# Side-chain swaps in a minibinder against an ArnR1-like winged helix protein

The target was an ArnR1-like winged helix-turn-helix domain-containing protein from Nitrososphaerota.

Target sequence: MSKHQYRSEMGIISDILRVVLDCDRHGTIISSISRSANLSHYTAIEKCQKLIDFGLMKSTNDGRTRTFTITEKGIHFFQELQKFLETVQEIKIRY

Starting binder: NMSEEEKEKIELRELIPRLRERRKKLTKILVEIMKESNSPEEVEKFKNKVIELTTEVVEEAEKLL

Predicted structure:
């Protein structure tokens, strides 16, 4: 059973999108995402690429540095995901 | 003054419909993303995982009633 995996997955995605959203117009590099979302480098790259494939995030490369930014769809998804997770936290406070 | 146990049950009865509403909104957003994605099969897999996980959470919350 992988119940923990799916719940952890949504939390990870929320953390990544939050980090990238907080960095606004300049974007975020992978080391910052990895550190702030508490992920290995490999996992951070894997999750960010999935989010890009889904259209929730994009990246740019200026020849030296790959930076990640959130898209409008990513913001919309993040906001609704955050509201769901906050409601879950209200319930879990009792445990 | 209500007892602490009564307050907790009232809060839980209010929280579960909010969870169901948030699940519906998440599902709707994922359907919209799927329609515009170059990888609709992968978005559909992700949508199904989100629905499965959020449904499990709603069901766990319902057991507390």

All structures and binding outcomes here were computed by a prediction model, and none was measured experimentally.

## Step 1: E8Y

The swap E8Y, in the binder's first helix, left predicted affinity about the same. Glu8 had no steady partner, whereas Tyr8 hydrogen-bonded to the backbone of target Ile91 and lay against target Arg94. These contacts brought no clear benefit, so the starting design remained the incumbent, the best so far and the base for further swaps.

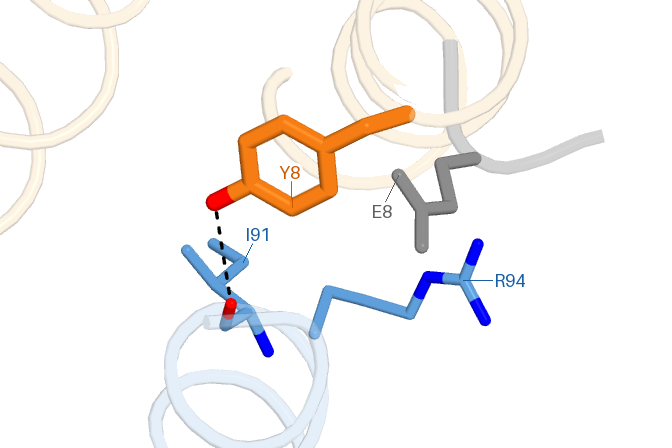
E8Y beside target Ile91 and Arg94, with the old side chain gray, the new one orange and target residues blue. In every panel, a dashed line is a polar contact in that particular model; only those that persist from model to model count as bonds in the text.

## Step 2: L30F

L30F, further along the first helix, was expected to reduce affinity sharply. Both side chains rested on target Phe77, and elsewhere the binder traded a salt bridge to target Glu90 for one to Arg94. The ring found no new partner and may have been too bulky for this spot.

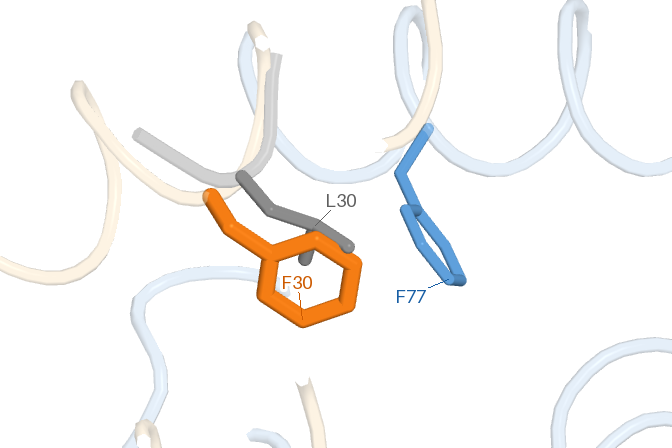
L30F next to target Phe77.

## Step 3: E52K

With E52K in the second helix, the prediction was about level with the incumbent. Neither side chain made steady contact with the target, which probably explains why reversing the charge mattered little. The swap was not kept.

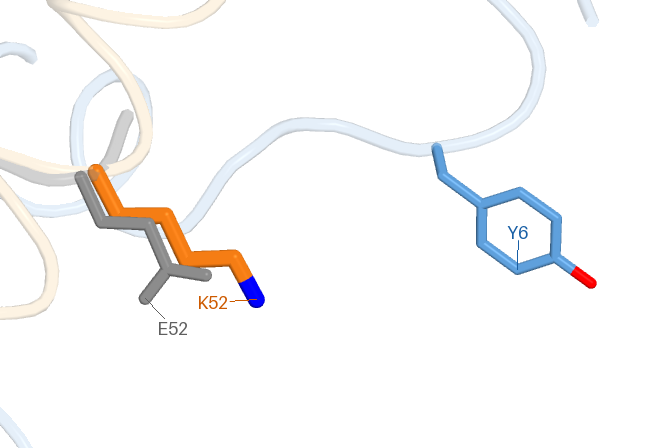
E52K, shown with target Tyr6.

## Step 4: K49F

K49F, in the second helix, came out behind in the prediction. Lys49 had no lasting contact, while Phe49 reached target Lys50 and Phe54. However, the binder shifted, and its Arg22 and Lys25 lost their hold on target Glu80. The new packing may have cost more than it supplied.

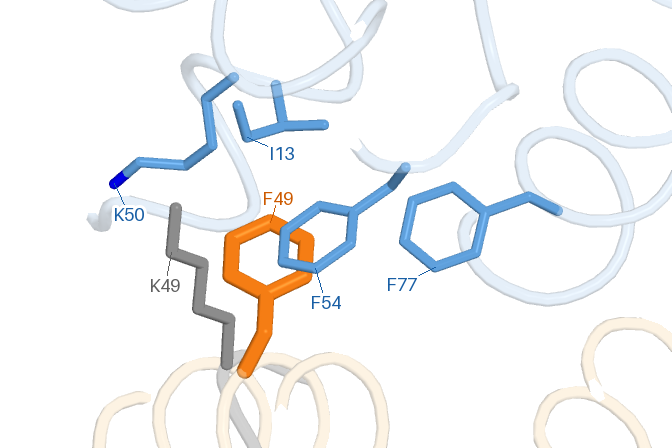
K49F near target Lys50 and Phe54, with the old binder laid onto the new pose.

## Step 5: F46H

Predicted affinity fell steeply with F46H. From the second helix, Phe46 had nestled against target Ile13, Phe54 and Phe77, but His46 kept only Phe54 and the binder moved. A smaller, more polar ring seemed a poor match for this hydrophobic patch.

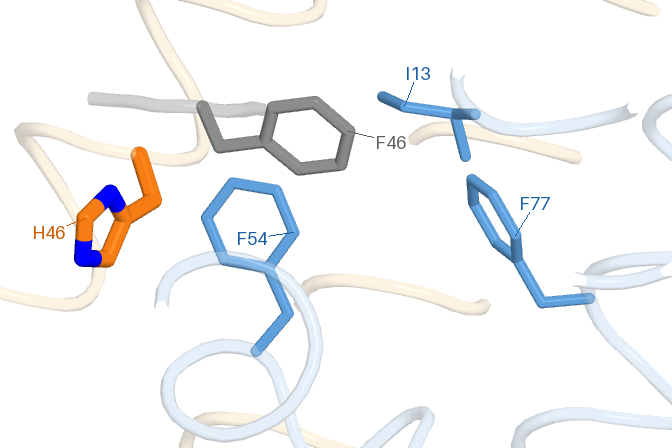
F46H among target Ile13, Phe54 and Phe77.

## Step 6: R22W and L30I

Together, the first-helix swaps R22W and L30I scored far below the incumbent in the prediction. Arg22 had formed a salt bridge with target Glu80 and lain along Lys83 and Phe84, while binder Leu30 met target Phe77. The variant could not be placed reliably, leaving its contacts and each swap's share of the loss unknown.

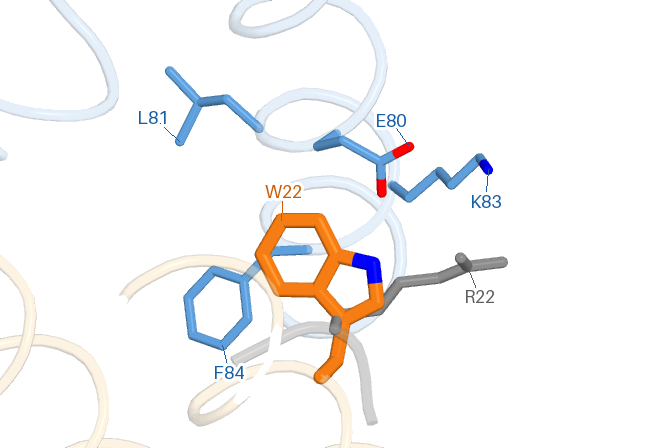
R22W with target Glu80, Leu81, Lys83 and Phe84.

## Step 7: R18P and A61N

The modelled interaction became much weaker with R18P and A61N. Arg18 had paired with target Glu90, and second-helix Ala61 had only grazed target Ile91. No dependable binding arrangement emerged. Proline removed a charge and may have disrupted the first helix, but its effect was not isolated.

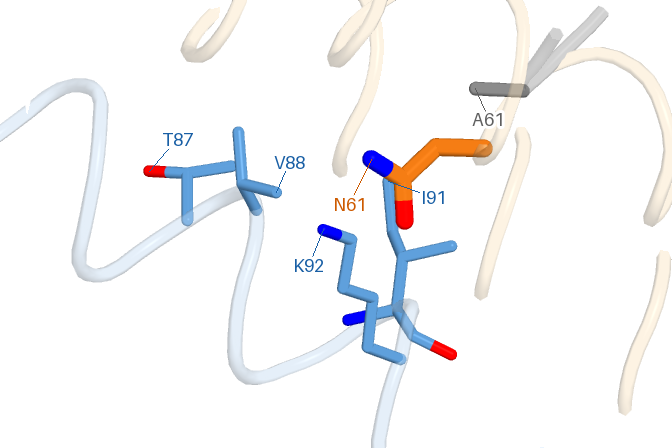
A61N near target Val88 and Ile91, with the variant laid onto the earlier design's pose.

## Step 8: L12Y and K49W

Combining L12Y with K49W decreased predicted affinity. In the first helix, Tyr12 kept leucine's contact with target Ile91 and added Arg94. Unlike lysine, Trp49 spread across target Ile13, Lys50, Leu51, Phe54, Leu56 and Phe77. As in step 4, the binder shifted and lost its salt bridge to target Glu80, suggesting that an aromatic ring at position 49 displaced useful contacts.

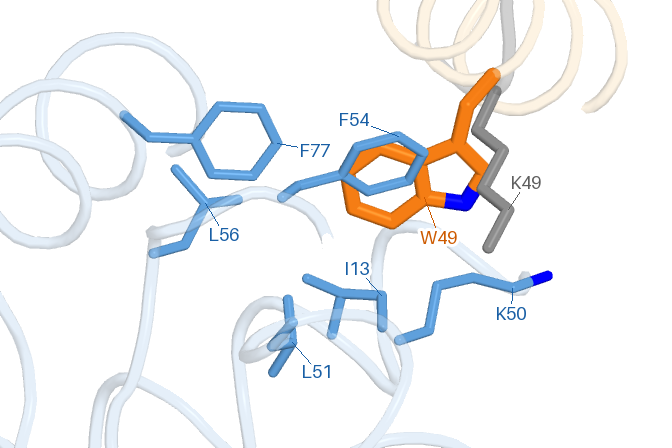
K49W amid target Ile13, Lys50, Phe54 and Phe77, with the old binder superimposed on the new pose.

## Step 9: K49L and A61W

K49L and A61W, both in the second helix, came out far behind in the prediction. Neither original residue had engaged the target much, and the variant's placement was too uncertain to read. The contacts did not explain the loss.

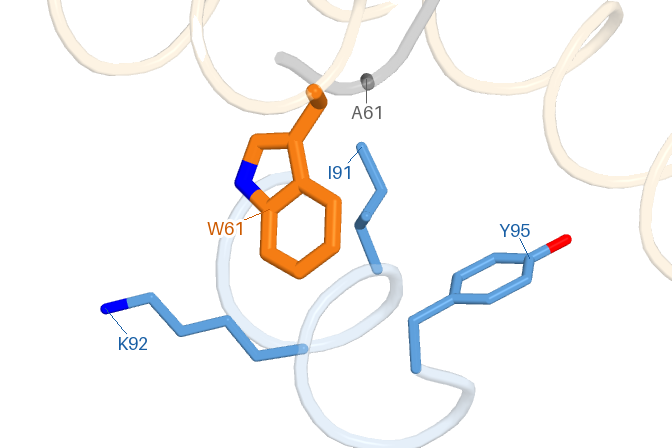
A61W with target Ile91, Lys92 and Tyr95.

## Step 10: I33F

I33F, late in the first helix, was expected to reduce affinity greatly. Ile33 had sat against target Leu56, but with Phe33 the model found no convincing complex. A large, rigid ring may not have fitted there.

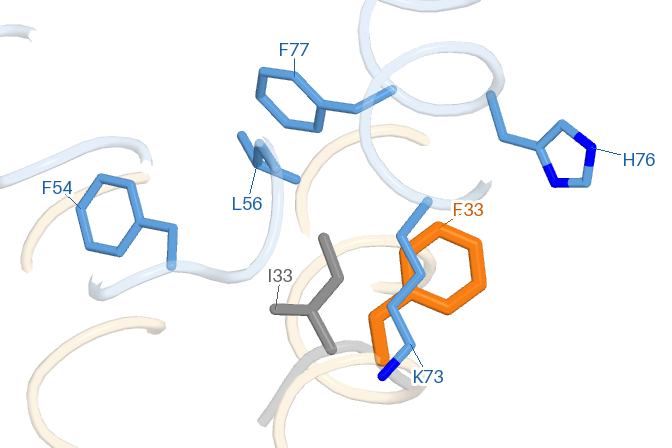
I33F near target Phe54, Leu56, Lys73 and Phe77.

## Step 11: E42D and V57F

The second-helix pair E42D and V57F made little difference to predicted affinity and was not carried forward. Asp42 leaned on target Phe54, which Glu42 had only brushed. Phe57 met target Phe84 and Val88 just as valine had, so the extra bulk appeared tolerated.

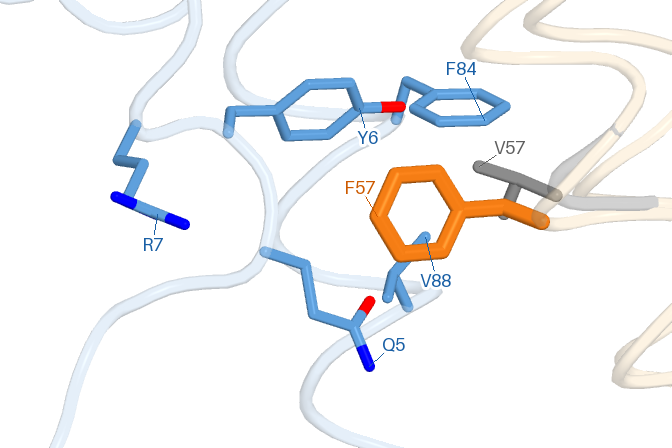
V57F beside target Phe84 and Val88.

## Step 12: E11K

Predicted affinity increased with E11K, in the first helix, and this design became the incumbent. Glu11 had no steady partner, and Lys11 only skimmed target Glu90. Elsewhere, binder Ile33 exchanged target Leu56 for Lys73. A positive charge near Glu90 may have helped, though so faint a contact explained little.

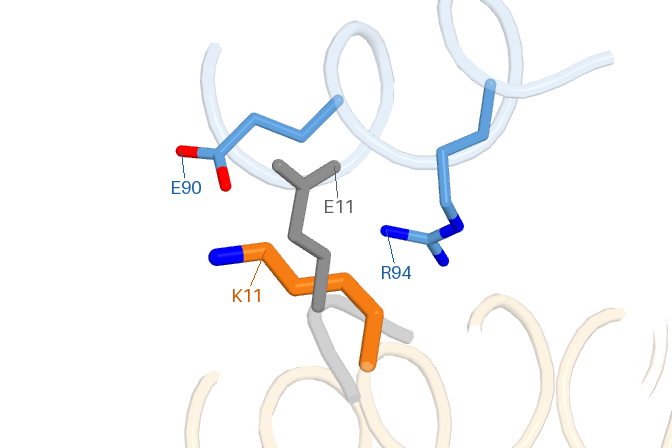
E11K with target Glu90 and Arg94.

## Step 13: K11E and F46Y

K11E with F46Y scored far below the new incumbent in the prediction. The restored Glu11 formed a salt bridge with target Arg94, while Tyr46 held target Phe54 but lost Ile13 and Phe77. Its hydroxyl may have been unwelcome in that nonpolar patch, although undoing step 12 could also have contributed.

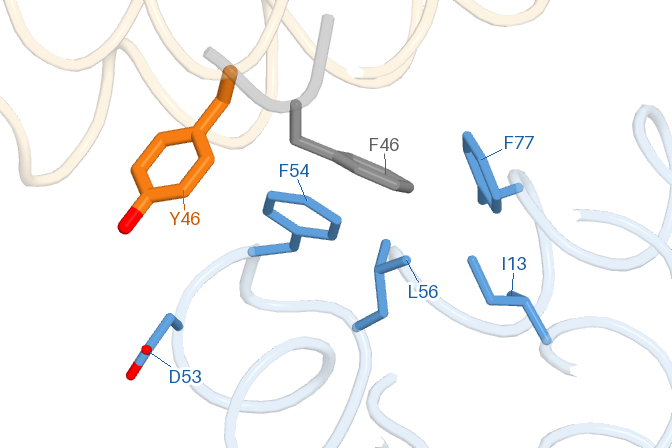
F46Y among target Ile13, Phe54 and Phe77.

## Step 14: K11I and F46L

K11I plus F46L weakened the modelled interaction. Ile11 gave up lysine's charge and lay against target Arg94. Leu46, though hydrophobic, reached only Phe54 of phenylalanine's target partners, hinting that size and shape mattered too. Either swap could have caused the decline.

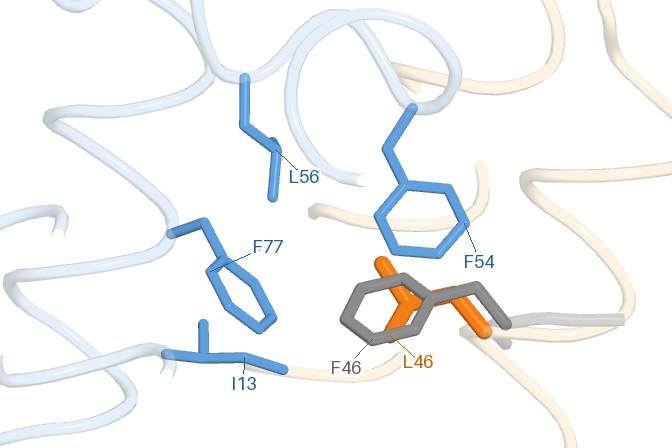
F46L with target Ile13, Phe54, Leu56 and Phe77.

## Step 15: R22Y and L26P

R22Y and L26P brought a large decrease in predicted affinity. Arg22 had paired with target Glu80, and binder Leu26 had covered target Phe77, Glu80 and Leu81. The variant had no trustworthy docked position. A lost salt bridge and a proline midway along the first helix were both plausible causes.

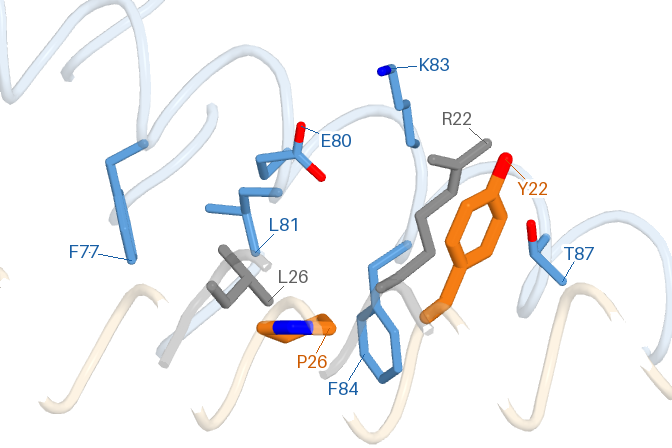
R22Y and L26P facing target Phe77, Glu80, Leu81 and Phe84.

## Step 16: E8R and F46L

The design carrying E8R and F46L came out behind in the prediction. Arg8 reached target Arg94, where Glu8 had made no steady contact, but Leu46 again lost target Ile13 and Phe77. The resemblance to step 14 pointed toward the leucine, although it was never tried alone.

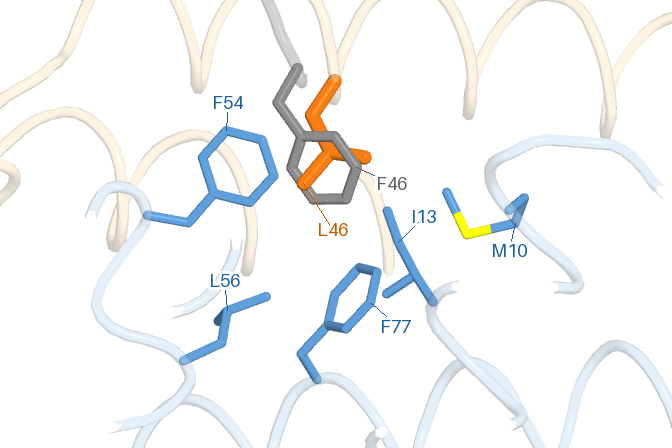
F46L with target Met10, Ile13, Phe54 and Phe77.

## Step 17: I33M and E60S

I33M together with E60S was expected to reduce affinity. Met33 kept isoleucine's contact with target Lys73 and added Phe54 and Leu56. In the second helix, Ser60 just brushed target Ile93, whereas Glu60 had no regular partner. These added contacts did not account for the decline.

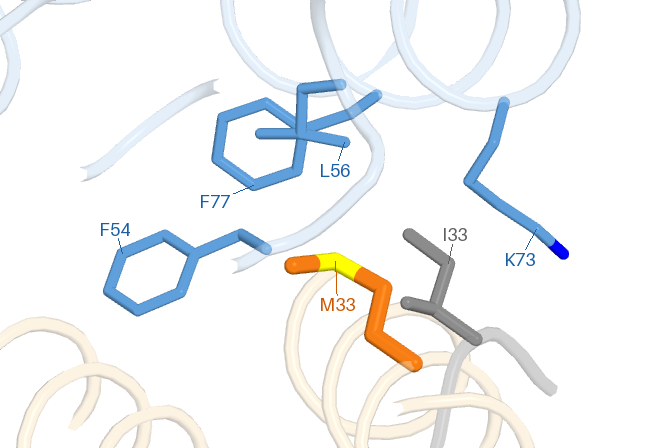
I33M beside target Phe54, Leu56 and Lys73.

## Step 18: E8R and N38P

With E8R and N38P the modelled interaction got stronger, and both swaps were kept. Neither original residue had a steady partner. Arg8 now lay against target Arg94, and Pro38, in the loop between the helices, against target Asp53. Binder Leu12, Arg18 and Leu19 gained contacts with target Arg94, Thr87 and Val88 respectively, though the salt bridge to target Glu80 was among the losses. Arginines can stack despite their like charges, and proline may have stiffened the loop, but neither swap could be credited alone.

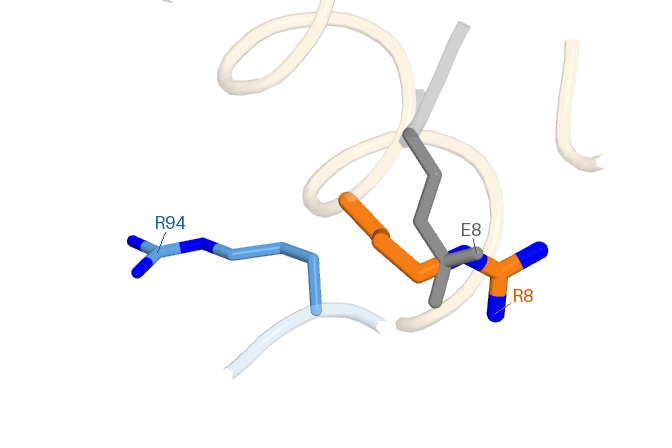
E8R next to target Arg94.

## The final design

The best design came from step 18 and carried E8R, E11K and N38P. It came out far ahead of the start in the prediction, with a confidently modelled interface.

Final binder: NMSEEEKRKIKLRELIPRLRERRKKLTKILVEIMKESPSPEEVEKFKNKVIELTTEVVEEAEKLL

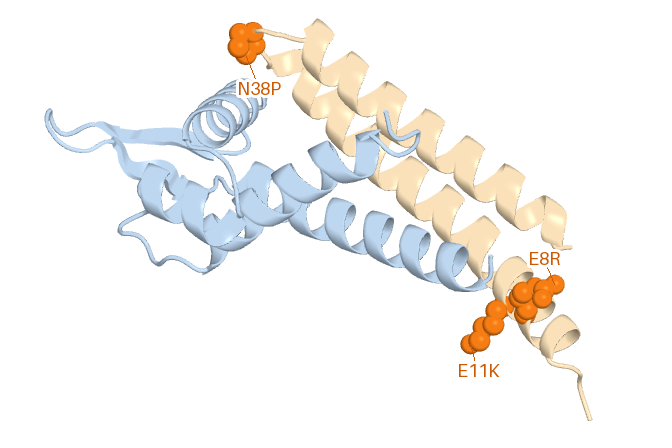
The whole final complex, with the target pale blue, the binder pale orange and side chains that differ from the start as orange spheres.

## What this target wants from a binder

The predictions favored a largely aliphatic face on the first helix. Binder Leu12, Leu15 and Leu19 gathered around target Ile91, binder Leu26, Ile29 and Leu30 covered target Phe77, and binder Ile33 met target Phe54, Leu56 and Lys73. On the second helix, position 46 favored phenylalanine, the only side chain tried there that spanned target Ile13, Phe54 and Phe77. Binder Val50 and Leu53 extended the nonpolar surface over target Met10 and Phe84.

Around this core, the predictions favored lysine at 11 and the combination of arginine at 8 with proline at 38. Binder Arg18, Glu36 and Lys49 supplied opposite charges to target Glu90, Lys73 and Glu9 respectively.

They disfavored replacing Phe46 and placing aromatic rings at 30, 33 or 49. Prolines within the first helix also fared poorly, though they were tried only alongside other swaps. Extra contacts alone were no guarantee of higher predicted affinity, especially when the binder shifted as it made them.